# Designing a nanobody against a nitrite reductase subunit

The target is the small subunit of nitrite reductase (NAD(P)H) from Verrucomicrobiota.

Target sequence: MKKVAQTPFNKICEMNDIPHNAGVCALVDGKQIALFRIGDENELYAISNYDPFSKANVISRGIVGTMGEIPKVASPIYKQQFNLTNGQCIDNPKVSIPTYPIREQGGVVYVSAIENC

Starting nanobody (the binder), numbered sequentially rather than by an antibody scheme: DVQLVESGGGLVQPGGSLRLSCAASGRTFRRSPVGWFRQAPGKAREFVVAINRFDSTDDAVSLEGRFTISRDNAKNTVYLQINSLRPEDTAVYYCASQRGYTDTFDDDEDWYNYWGQGTLVTVSS

Co-folded model of the target and the binder:
């Protein structure tokens, strides 16, 4: 588990630049990271933009939804669904993609390229 | 909308203990860091302790480990146990949470997006 002092964050965008219940792609320290703003609480999630099934950087263009309380995104290519809280593919639990720390201050979104545990 | 409500404040004697509660609405509370802050009369608000969704914690070094945070997800509640109370611990105590999904947390209040109204702790001199 990482402590705050060891996690660098990059200033990325305004929160309103991330459309509600949708995603955008950001370049964070050379990594393509998909950012999502979800639900009435404006939950923020950051996940790899790379879809290992289609081998393309397309996750930010995916369709968001929920499975019960679990926020998810479906890749636009082959429709594999990824759990936004841990990056696990719902349909194939042995496949996961990284998630990244994301937070907000004064309407500005910050993302770290150091993966969540 | 997320709503945080602190309770458990009151008047205590030096050397005593007190347990504060922070009850929350919404699921973000369980997925994001929660912190406790305090503001003594005439002073800036300062960080006390935080907990992430995995129950990993980080506290202010100056408080010498006297403040312990814990979480009860079934009750959607976070607690602050305060031990060995001193007159300088007199303050309004606030709980706060972040909107972002992260396993890290921060001692800077500007990263916390939702705040309770606070509960007053008075330690007699």
């Amino acid at each position: 588990m990482k402590k705050v002092a060891q996690t660098p964050f990059n200033k990325i965008c305004e929160m309103n630049d991330i459309p509600h219940n949708a995603g955008v792609c950001a370049l964070v320290d050379g990594k393509q990271i998909a950012l999502f703003r979800i639900g009435d609480e404006n939950e923020l999630y950051a996940i790899s933009n790379y879809d290992p099934f289609s081998k393309a950087n397309v996750i930010s263009r995916g369709i968001v939804g929920t499975m019960g309380e679990i926020p998810k995104v479906a890749s636009p290519i082959y429709k594999q669904q990824f759990n936004l809280t841990n990056g696990q593919c719902i349909d194939n639990p042995k496949v996961s993609i990284p998630t990244y720390p994301i937070r907000e201050q004064g309407g500005v979104v910050y993302v770290s390229a150091i993966e969540n545990c | 909308d997320v709503q945080l409500v602190e309770s458990g404040g009151g008047l205590v004697q030096p050397g005593g203990s007190l347990r504060l509660s922070c009850a929350a609405s919404g699921r973000t509370f369980r997925r994001s860091p929660v912190g406790w802050f305090r503001q003594a009369p005439g002073k800036a608000r300062e960080f006390v302790v935080a907990i992430n969704r995995f129950d990993s914690t980080d506290d202010a070094v100056s408080l010498e480990g006297r403040f312990t945070i814990s979480r009860d997800n079934a009750k959607n509640t976070v607690y602050l146990q305060i031990n060995s109370l001193r007159p300088e611990d007199t303050a309004v105590y606030y709980c706060a949470s972040q909107r972002g999904y992260t396993d890290t947390f921060d001692d800077d209040e500007d990263w916390y997006n939702y705040w309770g109204q606070g509960t007053l702790v008075t330690v007699s001199s």

Every structure and outcome here is a computational prediction, not a measurement.

## Variant 1: R31F

In the binder's CDR1, R31 forms a salt bridge with target E43, hydrogen-bonds to Y45 and the E69 backbone, and rests against P71. What happens if phenylalanine takes its place?

Prediction: R31F is predicted to be helpful and becomes the baseline, the best design so far. F31 gives up those contacts to lie against target T85. Binder Y101 gains contact with target N116, while binder R27 loses its backbone bond to target E41. A nonpolar ring may suit this spot because it avoids the cost of stripping water from a charge.

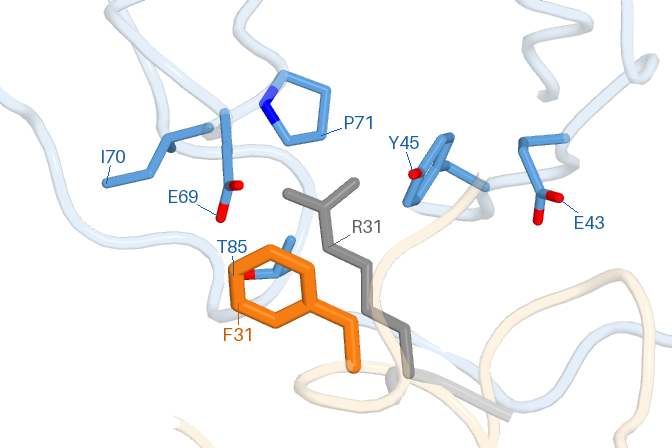
R31F near target E43, Y45, E69, I70, P71 and T85, with the old side chain gray, the new one orange and target residues blue. These views use one predicted model apiece and draw its polar contacts as dashes; the text counts only contacts that most of the models share.

## Variant 2: N113D

Binder N113, in CDR3, hydrogen-bonds to target E104. How does the similarly shaped aspartate fare?

Prediction: The substitution is predicted to be very harmful, and no reliable binding pose emerges. Aspartate probably fails because it replaces a hydrogen-bond donor with a negative charge beside a glutamate.

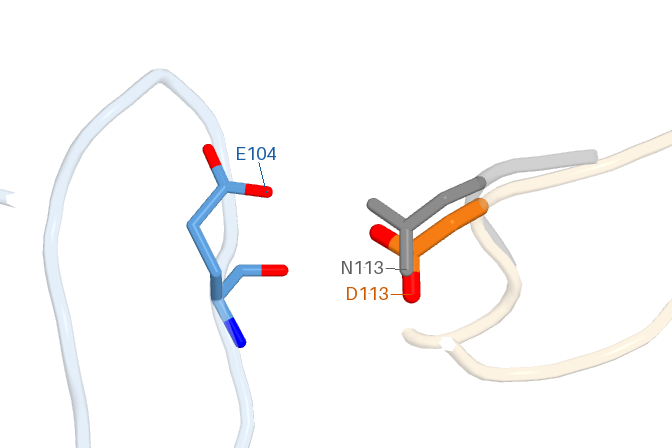
N113D beside target E104.

## Variant 3: G100W

G100 in the binder's CDR3 only grazes target L44 and I102. What does tryptophan do here?

Prediction: G100W is predicted to be strongly harmful, leaving the binder's placement uncertain. The large ring may not fit, or the loop may need a backbone shape that glycine allows.

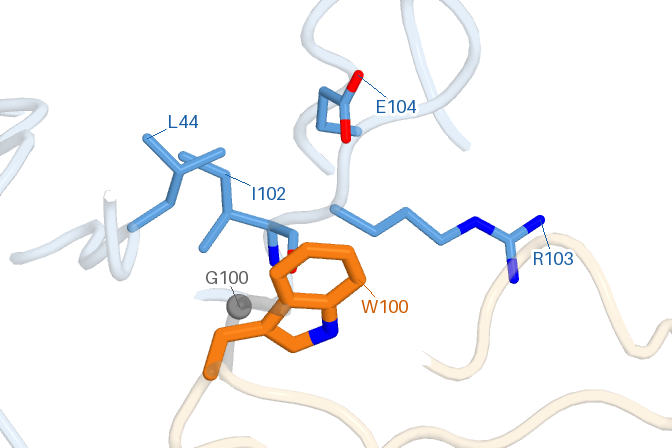
G100W with target L44, I102, R103 and E104.

## Variant 4: S56D

Binder S56, in CDR2, has no consistent contact with the target. Does an acidic side chain matter here?

Prediction: S56D is predicted to be harmless but brings no gain, so the baseline stays. D56 also makes no lasting contact, and its charge probably faces solvent.

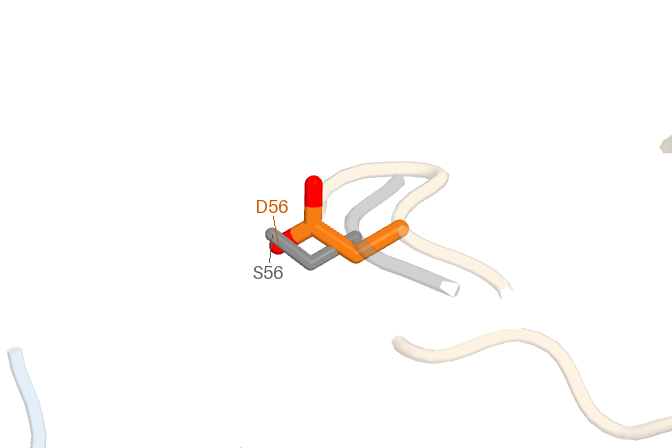
S56D, with no target residue close enough to show.

## Variant 5: R53Y

R53 in the binder's CDR2 hydrogen-bonds to the backbone of target T85. How does tyrosine compare?

Prediction: The exchange is predicted to be harmless, with little net change, and is not kept. Y53 hydrogen-bonds to target T85 and leans against it, apparently an even trade.

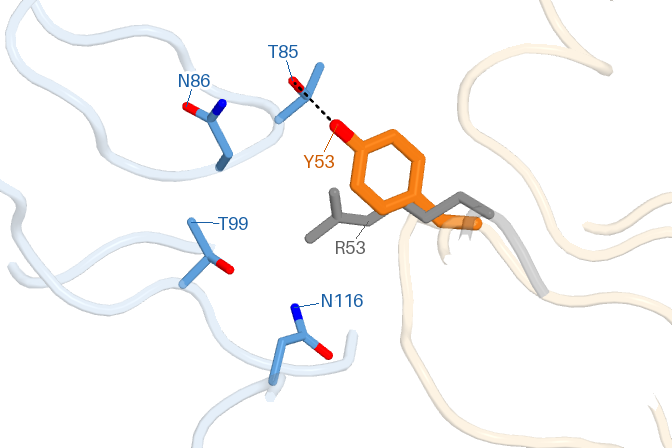
R53Y near target T85, N86, T99 and N116.

## Variant 6: R99Y

Binder R99, in CDR3, hydrogen-bonds to the backbones of target E41 and N42, lies along N42, E43 and L44, and forms a salt bridge with E104. What follows from a change to tyrosine?

Prediction: R99Y is predicted to be severely harmful, with no dependable pose. A neutral, rigid ring probably cannot stand in for arginine's charge and multiple hydrogen-bond donors.

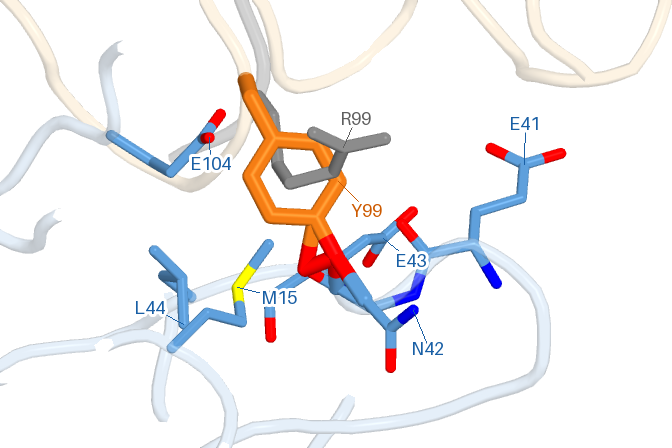
R99Y among target M15, E41, N42, E43, L44 and E104.

## Variant 7: P33I

P33 in the binder's CDR1 makes no regular contact with the target. What is the effect of isoleucine?

Prediction: P33I is predicted to be helpful and joins the baseline. I33 also stays off the target. Binder T104 gains a hydrogen bond to target T7, while binder D103 loses its contacts with target N116 and C117. These shifts do not clearly explain the gain, which may come from packing within the nanobody.

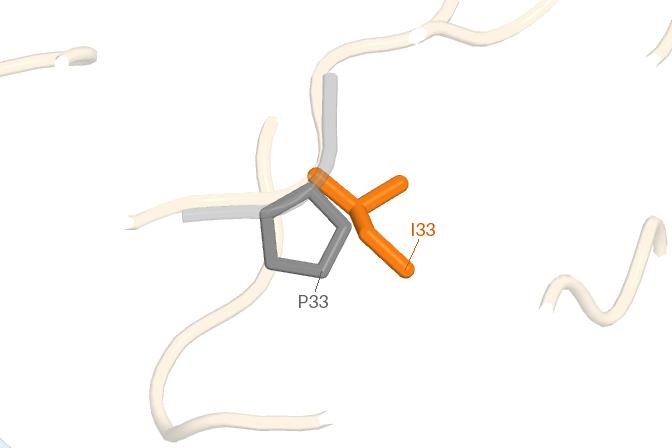
P33I, with no target residue within drawing range.

## Variant 8: D107F

Binder D107, in CDR3, brushes target K2. What if it becomes phenylalanine?

Prediction: This one is predicted to be harmless, leaving the baseline as it is. F107 settles against target K3, but this peripheral contact seems to add little.

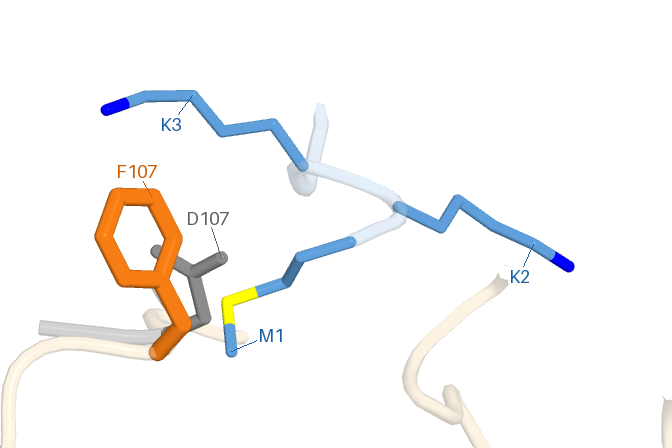
D107F near target M1, K2 and K3.

## Variant 9: W111F

W111 in the binder's CDR3 nestles against target R103, E104, Q105 and Y110. How does a smaller aromatic ring perform?

Prediction: Shrinking the ring is predicted to be very harmful. F111 keeps the other contacts but no longer reaches target E104. Binder T104 and D106 gain contacts with target R103, yet these do not compensate. The patch probably needs tryptophan's broader surface.

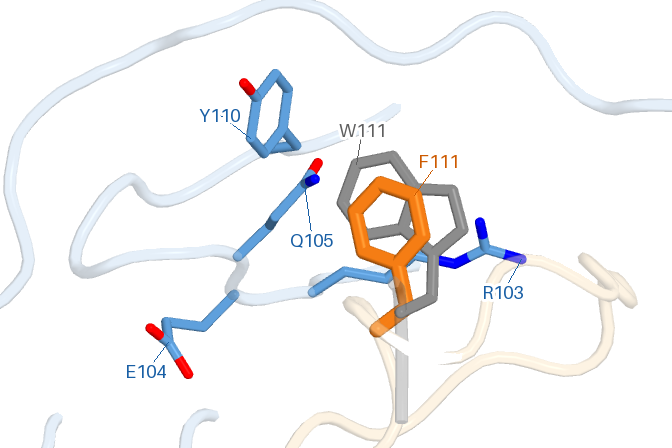
W111F against target R103, E104, Q105 and Y110.

## Variant 10: R99M

In the current baseline, binder R99 touches target M15, N42 and L44, bonds to the E41 and N42 backbones, and pairs with E104. What about the long, flexible methionine?

Prediction: R99M is predicted to be highly harmful, and the model finds no convincing placement. Length and flexibility seem insufficient without arginine's charged tip.

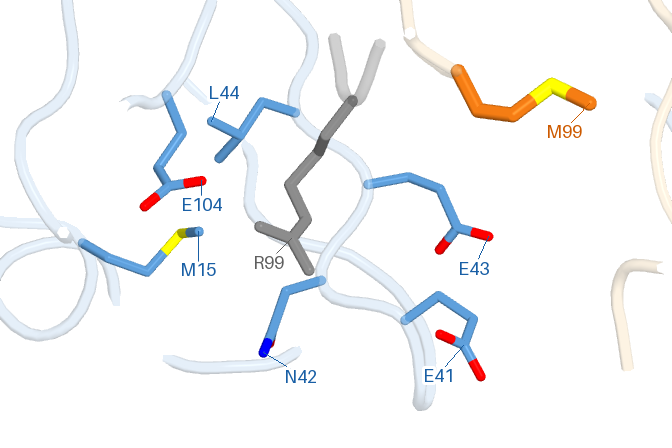
R99M with target M15, E41, N42, E43, L44 and E104.

## Variant 11: Y114F

Binder Y114, at the end of CDR3, hydrogen-bonds to the backbone of target E41. What does removing its hydroxyl do?

Prediction: Removing it is predicted to be helpful, and F114 is carried forward. The ring now only skims target E41. The contacts do not explain the improvement, though the old bond may not have repaid the cost of shedding water.

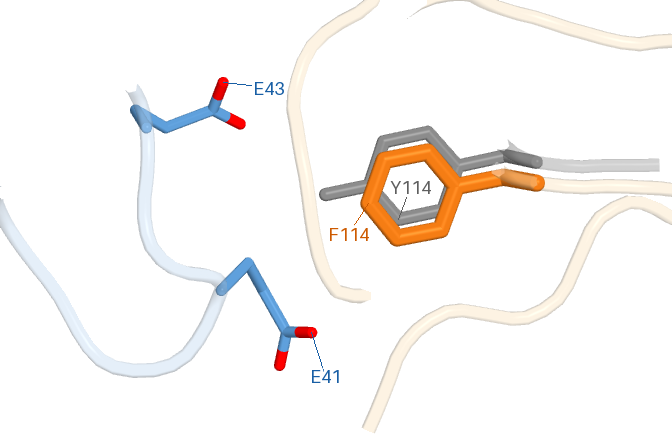
Y114F near target E41 and E43.

## Variant 12: G26Y

G26 in the binder's CDR1 makes only glancing contact with target E41. How does tyrosine fare?

Prediction: G26Y is predicted to be harmful. Y26 merely grazes target E41 and E43. Its binder neighbor R27 loses a salt bridge with target E43 and touches E69 instead, suggesting an unfavorable shift in the loop.

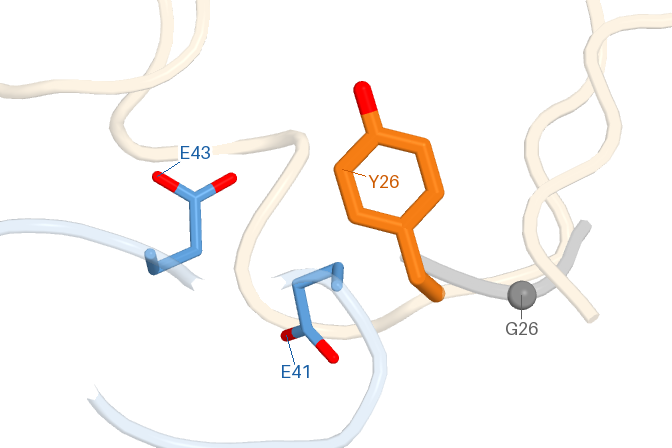
G26Y beside target E41 and E43.

## Variant 13: F54K

Binder F54, in CDR2, has no persistent target contact. What changes with lysine?

Prediction: F54K is predicted to be helpful and enters the baseline. K54 hydrogen-bonds to the backbone of target C117. Binder T104 gains contact with target F9, and binder R53 loses its bond to target T85. The benefit may come from removing an unpartnered hydrophobic ring rather than from the new bond.

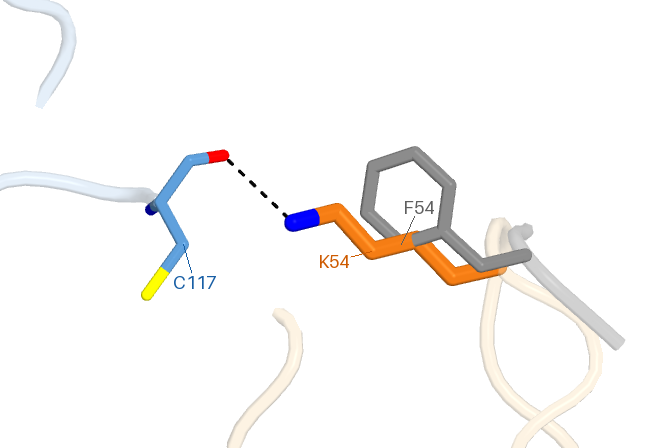
F54K near target C117.

## Variant 14: R99L

Binder R99 still bonds to the target's E41 and N42 backbones, rests on N42 and L44, and pairs with E104. What does leucine do in its place?

Prediction: Leucine is predicted to be very harmful. L99 sits against target N42 and E43 but makes none of the polar bonds, and binder N113 loses its bond to the target E104 backbone. Nonpolar contact evidently cannot replace that network.

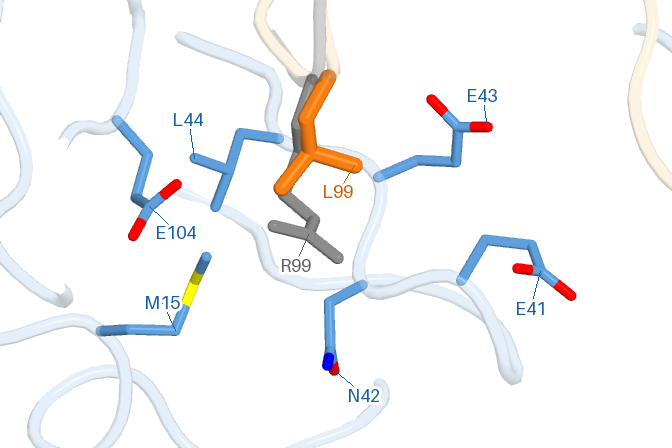
R99L among target M15, E41, N42, E43, L44 and E104.

## Variant 15: R99D

Binder R99 links the target's E41 and N42 backbones to E104. What happens when its charge is reversed?

Prediction: R99D is predicted to be severely harmful and yields no trustworthy pose. Aspartate is short, cannot donate the hydrogen bonds, and probably repels the surrounding glutamates.

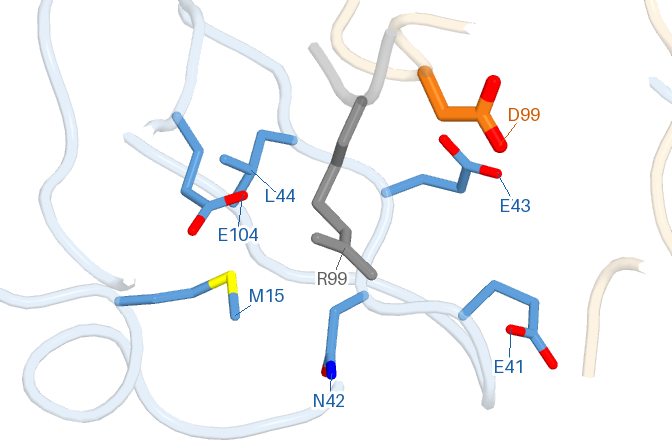
R99D laid onto the earlier design's pose, with target M15, E41, N42, E43, L44 and E104.

## Variant 16: K54G

Binder K54 hydrogen-bonds to the backbone of target C117. What if glycine removes the side chain?

Prediction: K54G is predicted to be harmless, with no advantage, so K54 stays. G54 has no stable target contact, which suggests that the bond is dispensable and that losing phenylalanine was what mattered.

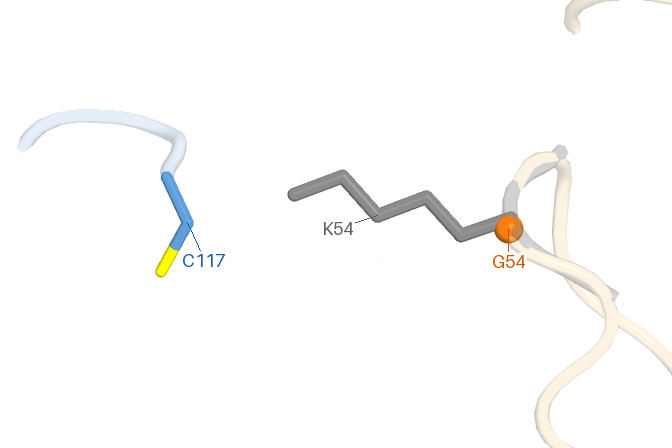
K54G near target C117.

## The resulting design

The best design carries R31F+P33I+F54K+Y114F. It is predicted to be far better than the starting nanobody, and its interface is modelled with confidence.

Final sequence: DVQLVESGGGLVQPGGSLRLSCAASGRTFRFSIVGWFRQAPGKAREFVVAINRKDSTDDAVSLEGRFTISRDNAKNTVYLQINSLRPEDTAVYYCASQRGYTDTFDDDEDWYNFWGQGTLVTVSS

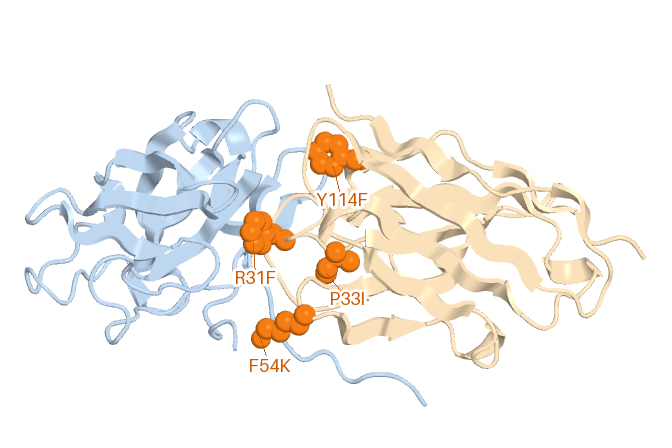
The final complex, with the target pale blue, the binder pale orange and the substituted side chains as orange spheres.

## What this target wants from a binder

The predictions favor an interface carried by CDR3. Binder position 99 needs arginine to bridge the target's E41 and N42 backbones and E104. Binder 113 favors a neutral hydrogen-bond donor facing target E104, and binder 111 a broad tryptophan ring over target R103, E104, Q105 and Y110. Binder Y101 pairs its backbone with target I102, and binder D106 forms a salt bridge with target R103, though neither was substituted.

Around this core, the models prefer phenylalanine at binder 31, against target I70 and T85, along with isoleucine at 33 and phenylalanine at 114. Binder 54 does better with lysine or glycine than with phenylalanine, while 53, 56 and 107 tolerate the substitutions tried.

The predictions argue against acidic side chains facing target E104, replacing binder R99, shrinking binder W111, and putting large rings in place of binder G26 or G100.